Mutating a helical minibinder against a DUF86 domain protein

The starting design is a 63-residue minibinder that lays two helices against a mostly helical surface of its target, a DUF86 domain-containing protein from Pseudomonadota.

Target sequence: MKSKNNAVDKLERVMFLQRVVDREIHHLNYSASKIFHQPFTLELAEQLNSNEELAEQLEAFISRFCRLQDTLGDKFLPAWLDILEEKTNVAIDNLDKAEKIGVLPSVELWLELRQLRNQMIHEYIEDLNLLVDALQTAHGNLGFLMGVADAINTDLSSRGIGR

Starting design: MESREEYIERLKPRAARSFPKFLEKRFKRRANNSGTPFTEEDYVKMEESFARFLKFLDEFFEQ

A model of the two together, with the target as the first chain:
């Protein structure tokens, strides 16, 4: 009873998180398409004070980028490791295990992107050139972030666990 | 099996060595896009960004 319910609970949790991650990826891709359908230049960034629609699109992109990374790191990755019977621990242990297994290509790039989030929020006010660079860097690394989700989903599928 | 201290000793220096390269790529892209050479102010901002990253690493590895 308890061990069967525990195994069912783990499966239900990871499958729920698969749906959450899929939805978050969809929303992030939508926001990215709105912001990056043309080059995001300094000239465009200078319009943020007067273009309310652009400012809202930017804030949505930043929020959705941060949300996906948080969901992956704090929820999906640990739930996946729990399915693998790996001891989940502090965040760095989970990232290291994911790198050793092969679903996370680089712990250091993950950490660099985690810190990049602060620059996207802080530099919005302080330095538009750095804001533009941070946004372009985040856009160029969406594939890295979404690739972690894809690798975990591929592993779950190979174990007969689907969405 | 690695202890927590062994993970930190391995991974924290990797991230610290990686960040200057990550930051350099970003500043080179900015310079290429704007056509503007690096200024003294830009180097100050790079140093500040690196210091903030090192502080972030310390906090992150203390979790």
């Amino acid at each position: 009873m308890k061990s069967k319910n525990n195994a069912v609970d783990k499966l239900e949790r990871v499958m729920f998180l698969q749906r959450v991650v899929d939805r978050e990826i969809h929303h992030l891709n939508y926001s990215a398409s709105k912001i990056f359908h043309q080059p995001f230049t300094l000239e465009l960034a200078e319009q943020l004070n007067s273009n309310e629609e652009l400012a809202e699109q930017l804030e949505a992109f930043i929020s959705r980028f941060c949300r996906l990374q948080d969901t992956l790191g704090d929820k999906f990755l640990p739930a996946w490791l729990d399915i693998l019977e790996e001891k989940t621990n502090v965040a760095i242990d989970n990232l290291d295990k994911a790198e050793k297994i092969g679903v996370l290509p680089s712990v250091e790039l993950w950490l660099e992107l985690r810190q990049l989030r602060n620059q996207m929020i802080h530099e919005y006010i302080e330095d538009l050139n750095l804001l533009v660079d941070a946004l372009q860097t985040a856009h160029g690394n969406l594939g890295f972030l979404m690739g972690v989700a894809d690798a975990i989903n591929t592993d779950l599928s190979s174990r007969g666990i689907g969405r | 099996m690695e202890s927590r201290e062994e993970y930190i000793e391995r991974l924290k220096p990797r991230a610290a060595r990686s960040f200057p390269k990550f930051l350099e790529k970003r500043f080179k892209r900015r310079a290429n896009n704007s056509g503007t050479p690096f200024t003294e102010e830009d180097y100050v901002k790079m140093e500040e960004s690196f210091a903030r990253f090192l502080k972030f690493l310390d906090e992150f590895f203390e979790q």

The binder's first helix offers Arg10, Arg14, Arg26 and Arg29 to the target's acidic Asp96, Glu99, Glu108 and Asp133. Its second helix sets Phe53, Phe56, Phe60 and Phe61 along a patch that includes the target's Ile92, Leu95 and Leu111. Throughout, residues numbered up to 63 belong to the binder, and those from 90 upward to the target.

All structures and binding effects described here come from computation, not from experiment. Each new design is made from, and compared with, the best so far, called the working design.

What happens if Ser49, which hydrogen bonds from the second helix to the target's Gln119, becomes His? The design ranks about level with the start and is set aside. His49 rests against Gln119 without the hydrogen bond, and the binder's Arg30 gains contact with Leu130. One modest interaction seems to have been traded for another.

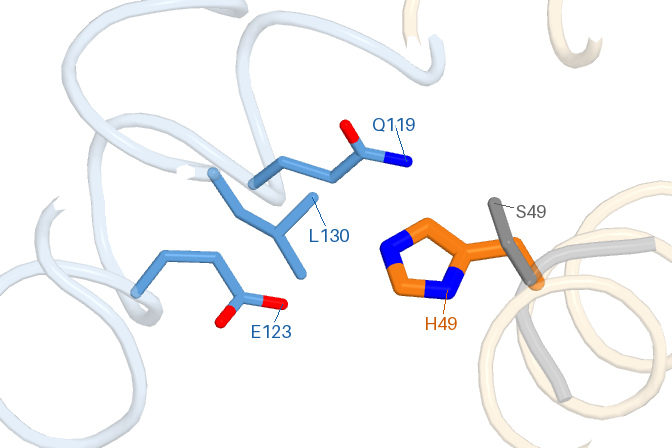
Ser49 to His beside the target's Gln119, Glu123 and Leu130, with the old side chain gray, the new one orange and target residues blue. Dashes in these pictures mark polar contacts in a single prediction; the text goes by what most predictions agree on, which may be fewer bonds.

How does a design fare with Leu11 to Phe, Phe22 to Lys, Phe27 to Leu and Gln63 to Tyr together? On the first helix, Leu11 lies against the target's Ile92 and Asp96, Phe22 meets Leu109, Glu112 and Thr137, and Phe27 grazes Leu130. The terminal Gln63 brushes Val90 and Ala91. The calculation strongly disfavors the combination and finds no reliable placement for it. Replacing a well-seated ring with a charge at position 22 is a plausible cause, but no mutation is tested separately.

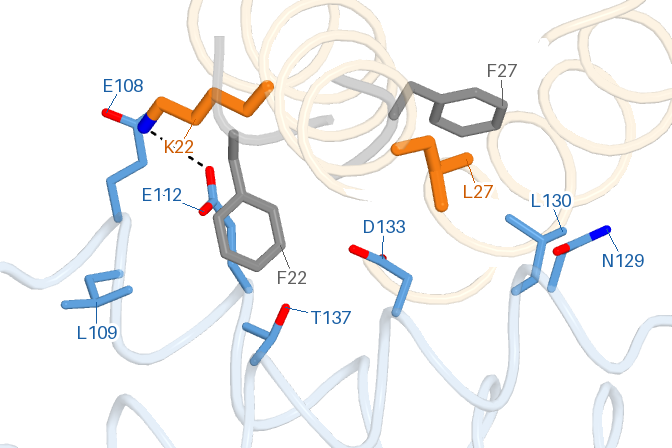
Phe22 to Lys and Phe27 to Leu, with target residues including Leu109, Glu112, Leu130 and Thr137.

Phe19, on the first helix, leans on the target's Glu112 and makes a backbone hydrogen bond to it. What does Phe19 to Lys do? It ranks far lower, and how it would sit is uncertain. Although lysine could in principle pair with glutamate, a thin, flexible chain probably cannot fill the space of the ring.

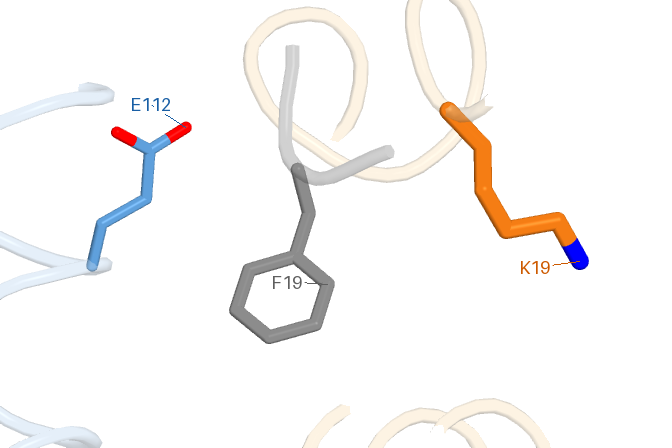
Phe19 to Lys near the target's Glu112, with the variant laid onto the earlier design's pose.

What about Gln63 to Lys alone, at the tail that only brushes the target's Val90 and Ala91? This design is disfavored by the calculation, which no longer settles on a binding position. Such slight original contacts do not explain the result.

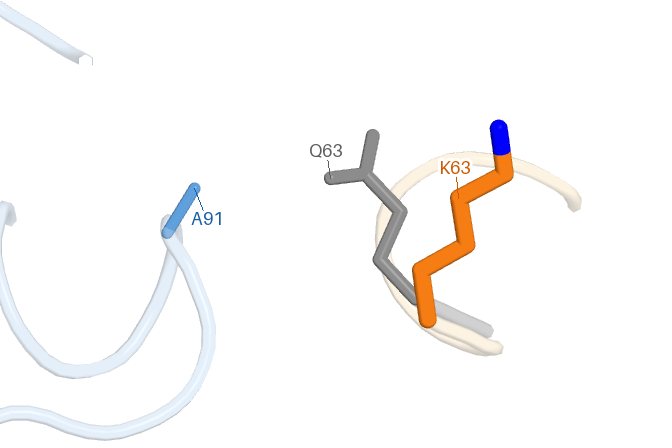
Gln63 to Lys beside the target's Ala91.

At the start of the first helix, Arg4 rests on Val90 in a target loop. How does Arg4 to Ile compare? It ranks lower, with no dependable model of the complex. Isoleucine might seem a natural partner for valine, but arginine's reach, or its charge near an acidic surface, may matter more.

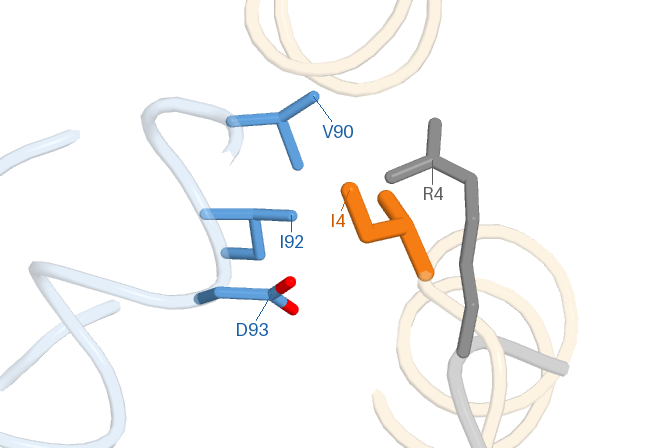
Arg4 to Ile near the target's Val90, Ile92 and Asp93, with the variant laid onto the earlier design's pose.

Arg30, farther along that helix, makes only glancing contact with the target's Asn129. What follows from Arg30 to Ala? The calculation favors it, and it becomes the working design. Ala30 fits against Asn129 and Leu130, while the binder's Arg26 gains contact with Leu116, a salt bridge to Glu123 and a hydrogen bond to the Leu130 backbone. Some contacts lapse: Phe22 with Leu109, Arg26 with Thr137, and Phe53 with Glu112. Removing a bulky side chain apparently lets the helix settle closer here and seat Arg26 better.

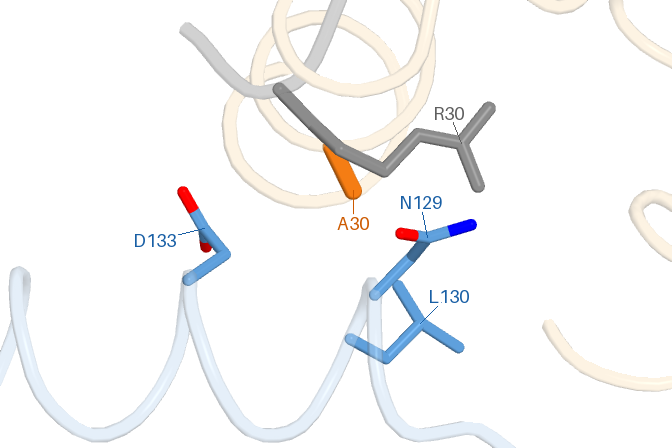
Arg30 to Ala with the target's Asn129, Leu130 and Asp133.

Arg26 now forms salt bridges with the target's Glu123 and Asp133, hydrogen bonds to Gln119 and the Leu130 backbone, and lies against Leu116 and Ala134. What is the effect of Arg26 to Met? The design ranks far below the working design and cannot be placed with confidence. Methionine keeps a long nonpolar chain but lacks the charge and hydrogen bond donors, so the polar network is probably what counts.

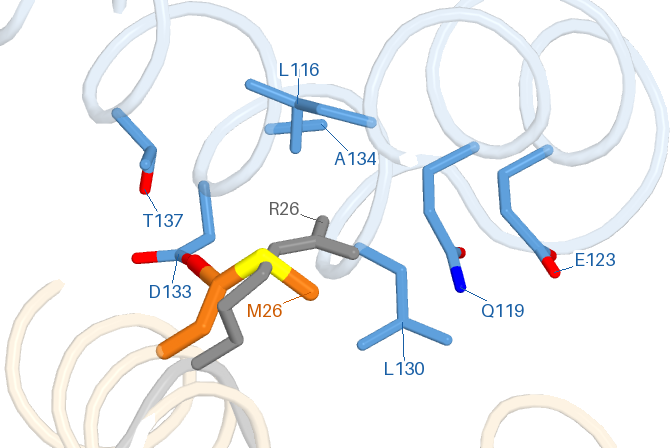
Arg26 to Met among target residues including Leu116, Gln119, Glu123 and Asp133.

What if Arg26 to His is combined with Phe27 to Trp, Ser34 to Asn and Phe60 to Ile? In the working design, Arg26 holds that network, Phe27 lies on the target's Leu130, Ser34 hydrogen bonds to Asn129, and Phe60 covers Ala91, Ile92, Leu95 and Leu111. This set is heavily disfavored. His26 still meets Asp133 and Ala134, hydrogen bonding to the former, but makes no salt bridge. Trp27 stays on Leu130, whereas Asn34 only skims Asn129 and Ile60 only skims Ile92. Polar and hydrophobic contacts thin out together, and either loss could contribute.

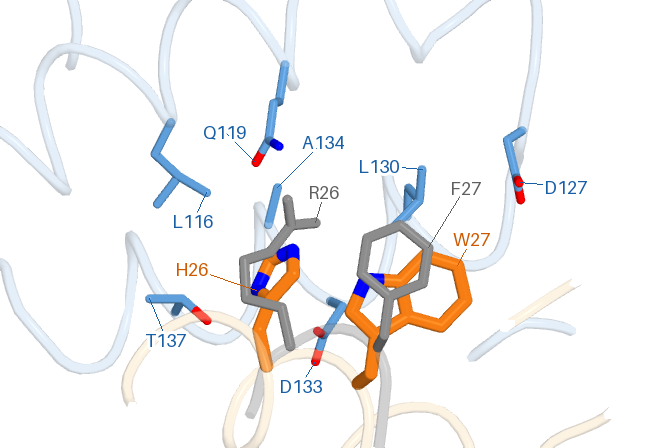
Arg26 to His and Phe27 to Trp, with target residues including Gln119, Leu130, Asp133 and Ala134.

Where does a design with Leu23 to Ala, Phe27 to Leu, Ser34 to His and Phe56 to Leu stand? Leu23 lightly meets the target's Gln119, Phe27 and Ser34 engage Leu130 and Asn129, and Phe56 lies across Leu111, Arg114 and Gln115. It ranks much lower, without a trustworthy binding position. Shrinking several hydrophobic side chains may loosen the interface or the binder's own fold, though the individual effects are unknown.

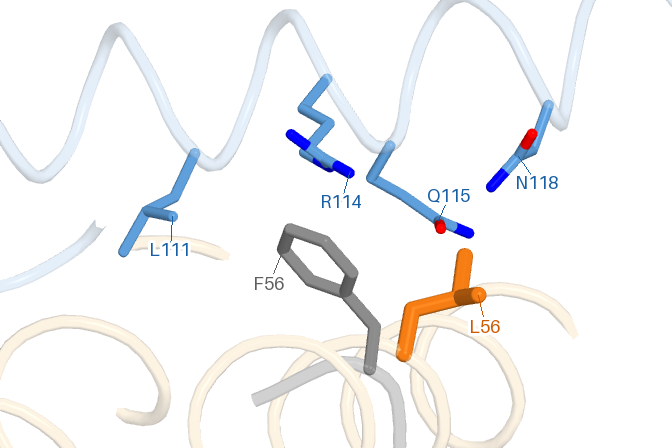
Phe56 to Leu with the target's Leu111, Arg114, Gln115 and Asn118.

With Phe19 still against the target's Glu112, what does Phe19 to Leu do? The calculation disfavors it by a wide margin. Leu19 touches both Leu111 and Glu112, but Phe56 loses Leu111, Ser49 loses its hydrogen bond to Gln119, and Arg29 rests less closely on Asp133. Together with the lysine result, this suggests that hydrophobicity is not enough and that a flat ring here helps position its neighbors.

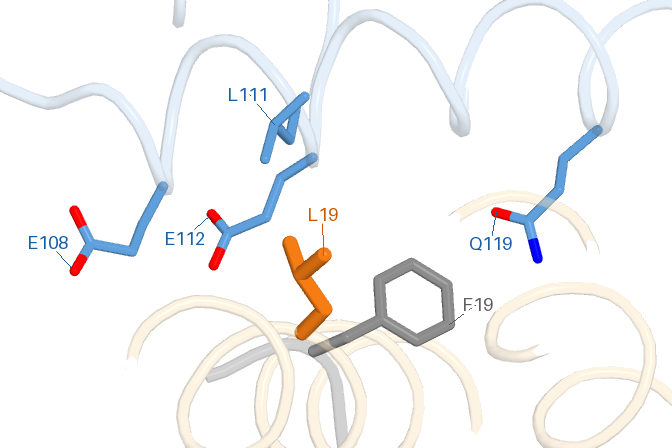
Phe19 to Leu with the target's Glu108, Leu111, Glu112 and Gln119.

Arg14 reaches from the first helix to form salt bridges with the target's Glu99 and Glu108. How is Arg14 to Tyr received? It ranks far lower, and its placement is unresolved. A neutral ring cannot balance these carboxylates, which likely accounts for the drop.

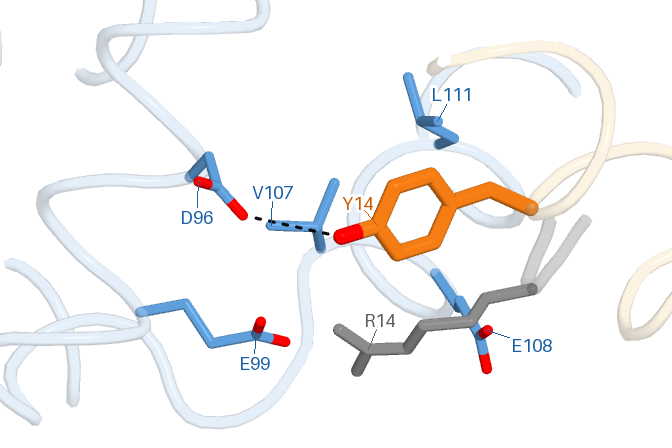
Arg14 to Tyr near target residues including Asp96, Glu99 and Glu108.

On the second helix, Phe53 sits against the target's Leu111 and Gln115. What comes of Phe53 to Tyr? The design ranks higher and takes over as the working design. Tyr53 keeps the same partners, while Ser49 loses its hydrogen bond to Gln119. A hydroxyl may suit these partly polar surroundings, but no new contact explains the gain.

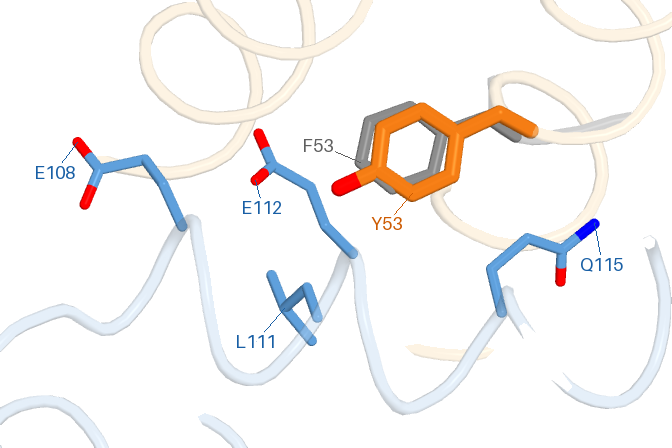
Phe53 to Tyr with the target's Glu108, Leu111, Glu112 and Gln115.

Now that Ser49 only grazes the target's Gln119, how does Ser49 to His compare? The calculation has no real preference, so the working design stays. His49 lies against Gln119 and hydrogen bonds to Glu123. Elsewhere, Ser34 loses its bond to Asn129, and the binder's Asp42 is no longer close to the like-charged Asp127. These changes may roughly cancel.

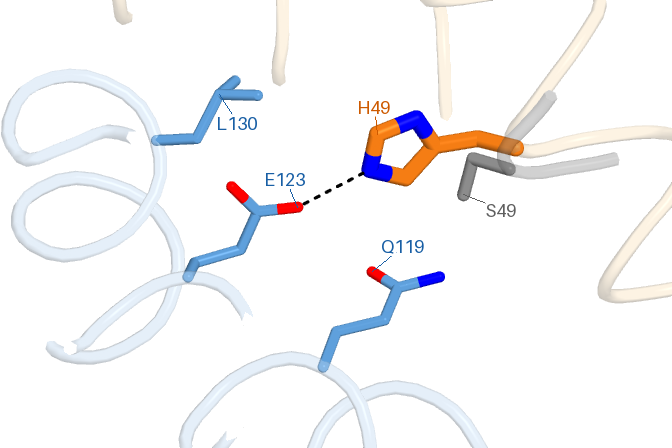
Ser49 to His with the target's Gln119, Glu123 and Leu130.

What if Ser49 to His comes with Tyr7 to Lys, Phe19 to Tyr and Glu24 to Asp? Beforehand, Ser49 grazes the target's Gln119, Tyr7 hydrogen bonds to Asp93 and touches Asp96, Phe19 leans on Glu112, and Glu24 has no lasting target contact. This combination is favored, and all four mutations pass into the working design. Lys7 forms a salt bridge with Asp93. Tyr19 keeps a ring on Glu112 and adds a hydrogen bond to Gln119, which His49 also touches, while Asp24 stays clear of the target. Asn33 gains a hydrogen bond to Gln136, Ser34 loses its bond to Asn129, and Asp42 again parts from Asp127. Since His49 alone makes little difference, Lys7 and Tyr19 are plausible contributors, but neither is isolated.

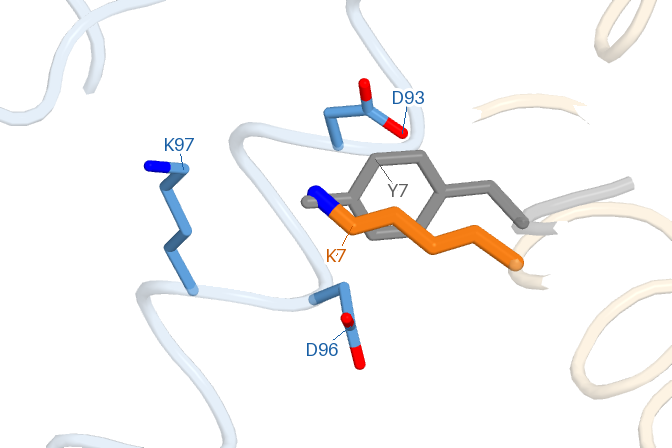
Tyr7 to Lys with the target's Asp93, Asp96 and Lys97.

How do Arg4 to Pro, Arg10 to Gln, Phe56 to Leu and Phe60 to Thr perform together? Arg4 rests on the target's Val90, Arg10 pairs with Asp96 near the like-charged Lys100, and the phenylalanines span the patch from Ala91 to Gln115. The design ranks lower. Pro4 and Gln10 hold no steady target contact, Leu56 loses Leu111, and Thr60 keeps only Ile92. Leu11 picks up Val107, but the salt bridges from Glu2 to Lys100 and from Lys7 to Asp93 disappear. Both charge pairing and hydrophobic coverage shrink, probably loosening this end of the interface.

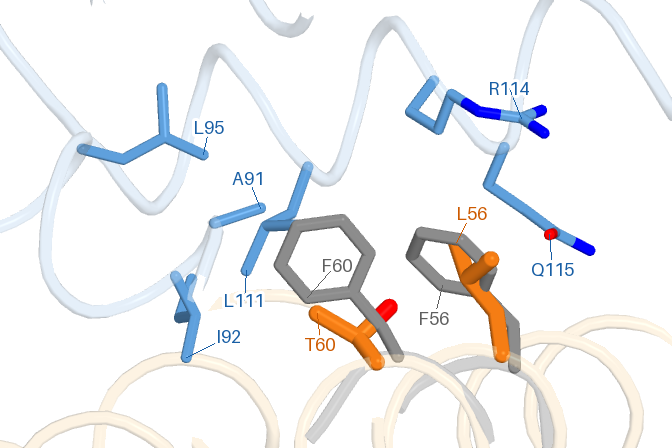
Phe60 to Thr and Phe56 to Leu, with target residues including Ile92, Leu95, Leu111 and Arg114.

What is the result of Lys7 to Tyr, Asn33 to Asp, Tyr53 to Phe and Phe60 to Arg? In the working design, Lys7 pairs with the target's Asp93, Asn33 hydrogen bonds to Gln136, Tyr53 meets Leu111, Glu112 and Gln115, and Phe60 covers its hydrophobic patch. The calculation strongly disfavors this design. Tyr7 touches Asp96 and bonds to the Asp93 backbone without a salt bridge, Asp33 only brushes Gln136, and Phe53 retains just Gln115. Arg29 also rests less closely on Asp133. Arg60 leaves the patch and lies near the target's Arg114, a likely repulsion, although the other mutations may share the blame.

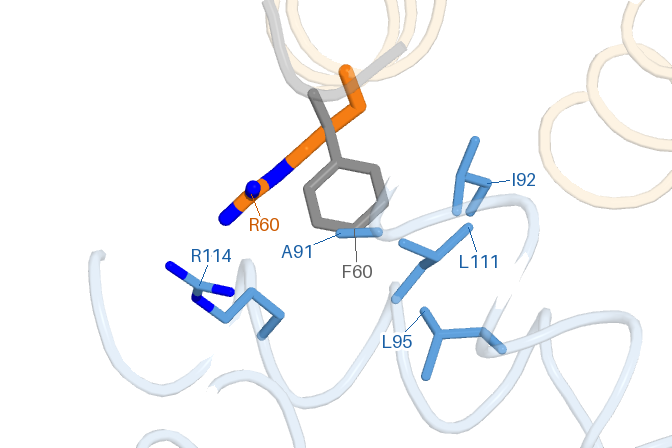
Phe60 to Arg with the target's Ala91, Ile92, Leu95, Leu111 and Arg114.

The best design overall carries Tyr7 to Lys, Phe19 to Tyr, Glu24 to Asp, Arg30 to Ala, Ser49 to His and Phe53 to Tyr. It ranks far higher than the start, and its interface is predicted with confidence.

Final design: MESREEKIERLKPRAARSYPKFLDKRFKRAANNSGTPFTEEDYVKMEEHFARYLKFLDEFFEQ

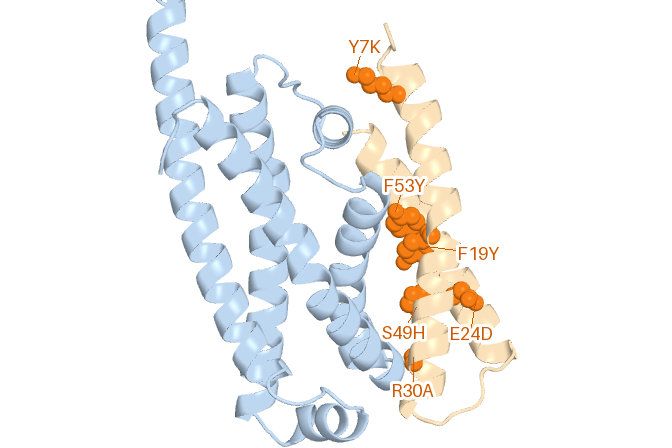
The final complex, with the target pale blue, the binder pale orange and side chains that differ from the start as orange spheres.

For this target, the predictions favor a first helix that meets acidic residues with long, positive side chains. The clearest cases are Arg14 at the target's Glu99 and Glu108, and Arg26 at Glu123 and Asp133, supported by Lys7, Arg10 and Arg29. They also favor an aromatic ring at binder position 19 against Glu112, a small residue at 30 against Asn129 and Leu130, and tyrosine at 53 beside Leu111 and Gln115. Large rings at 56 and 60 appear to suit the patch around Ile92, Leu95 and Leu111, though that evidence comes only from combined mutations. Position 49 accepts serine or histidine.

The predictions argue against neutralizing Arg14 or Arg26, removing the ring at 19, and putting small or charged residues over the hydrophobic patch. Even the binder's ends call for care, since isoleucine at 4 and lysine at 63 each rank lower.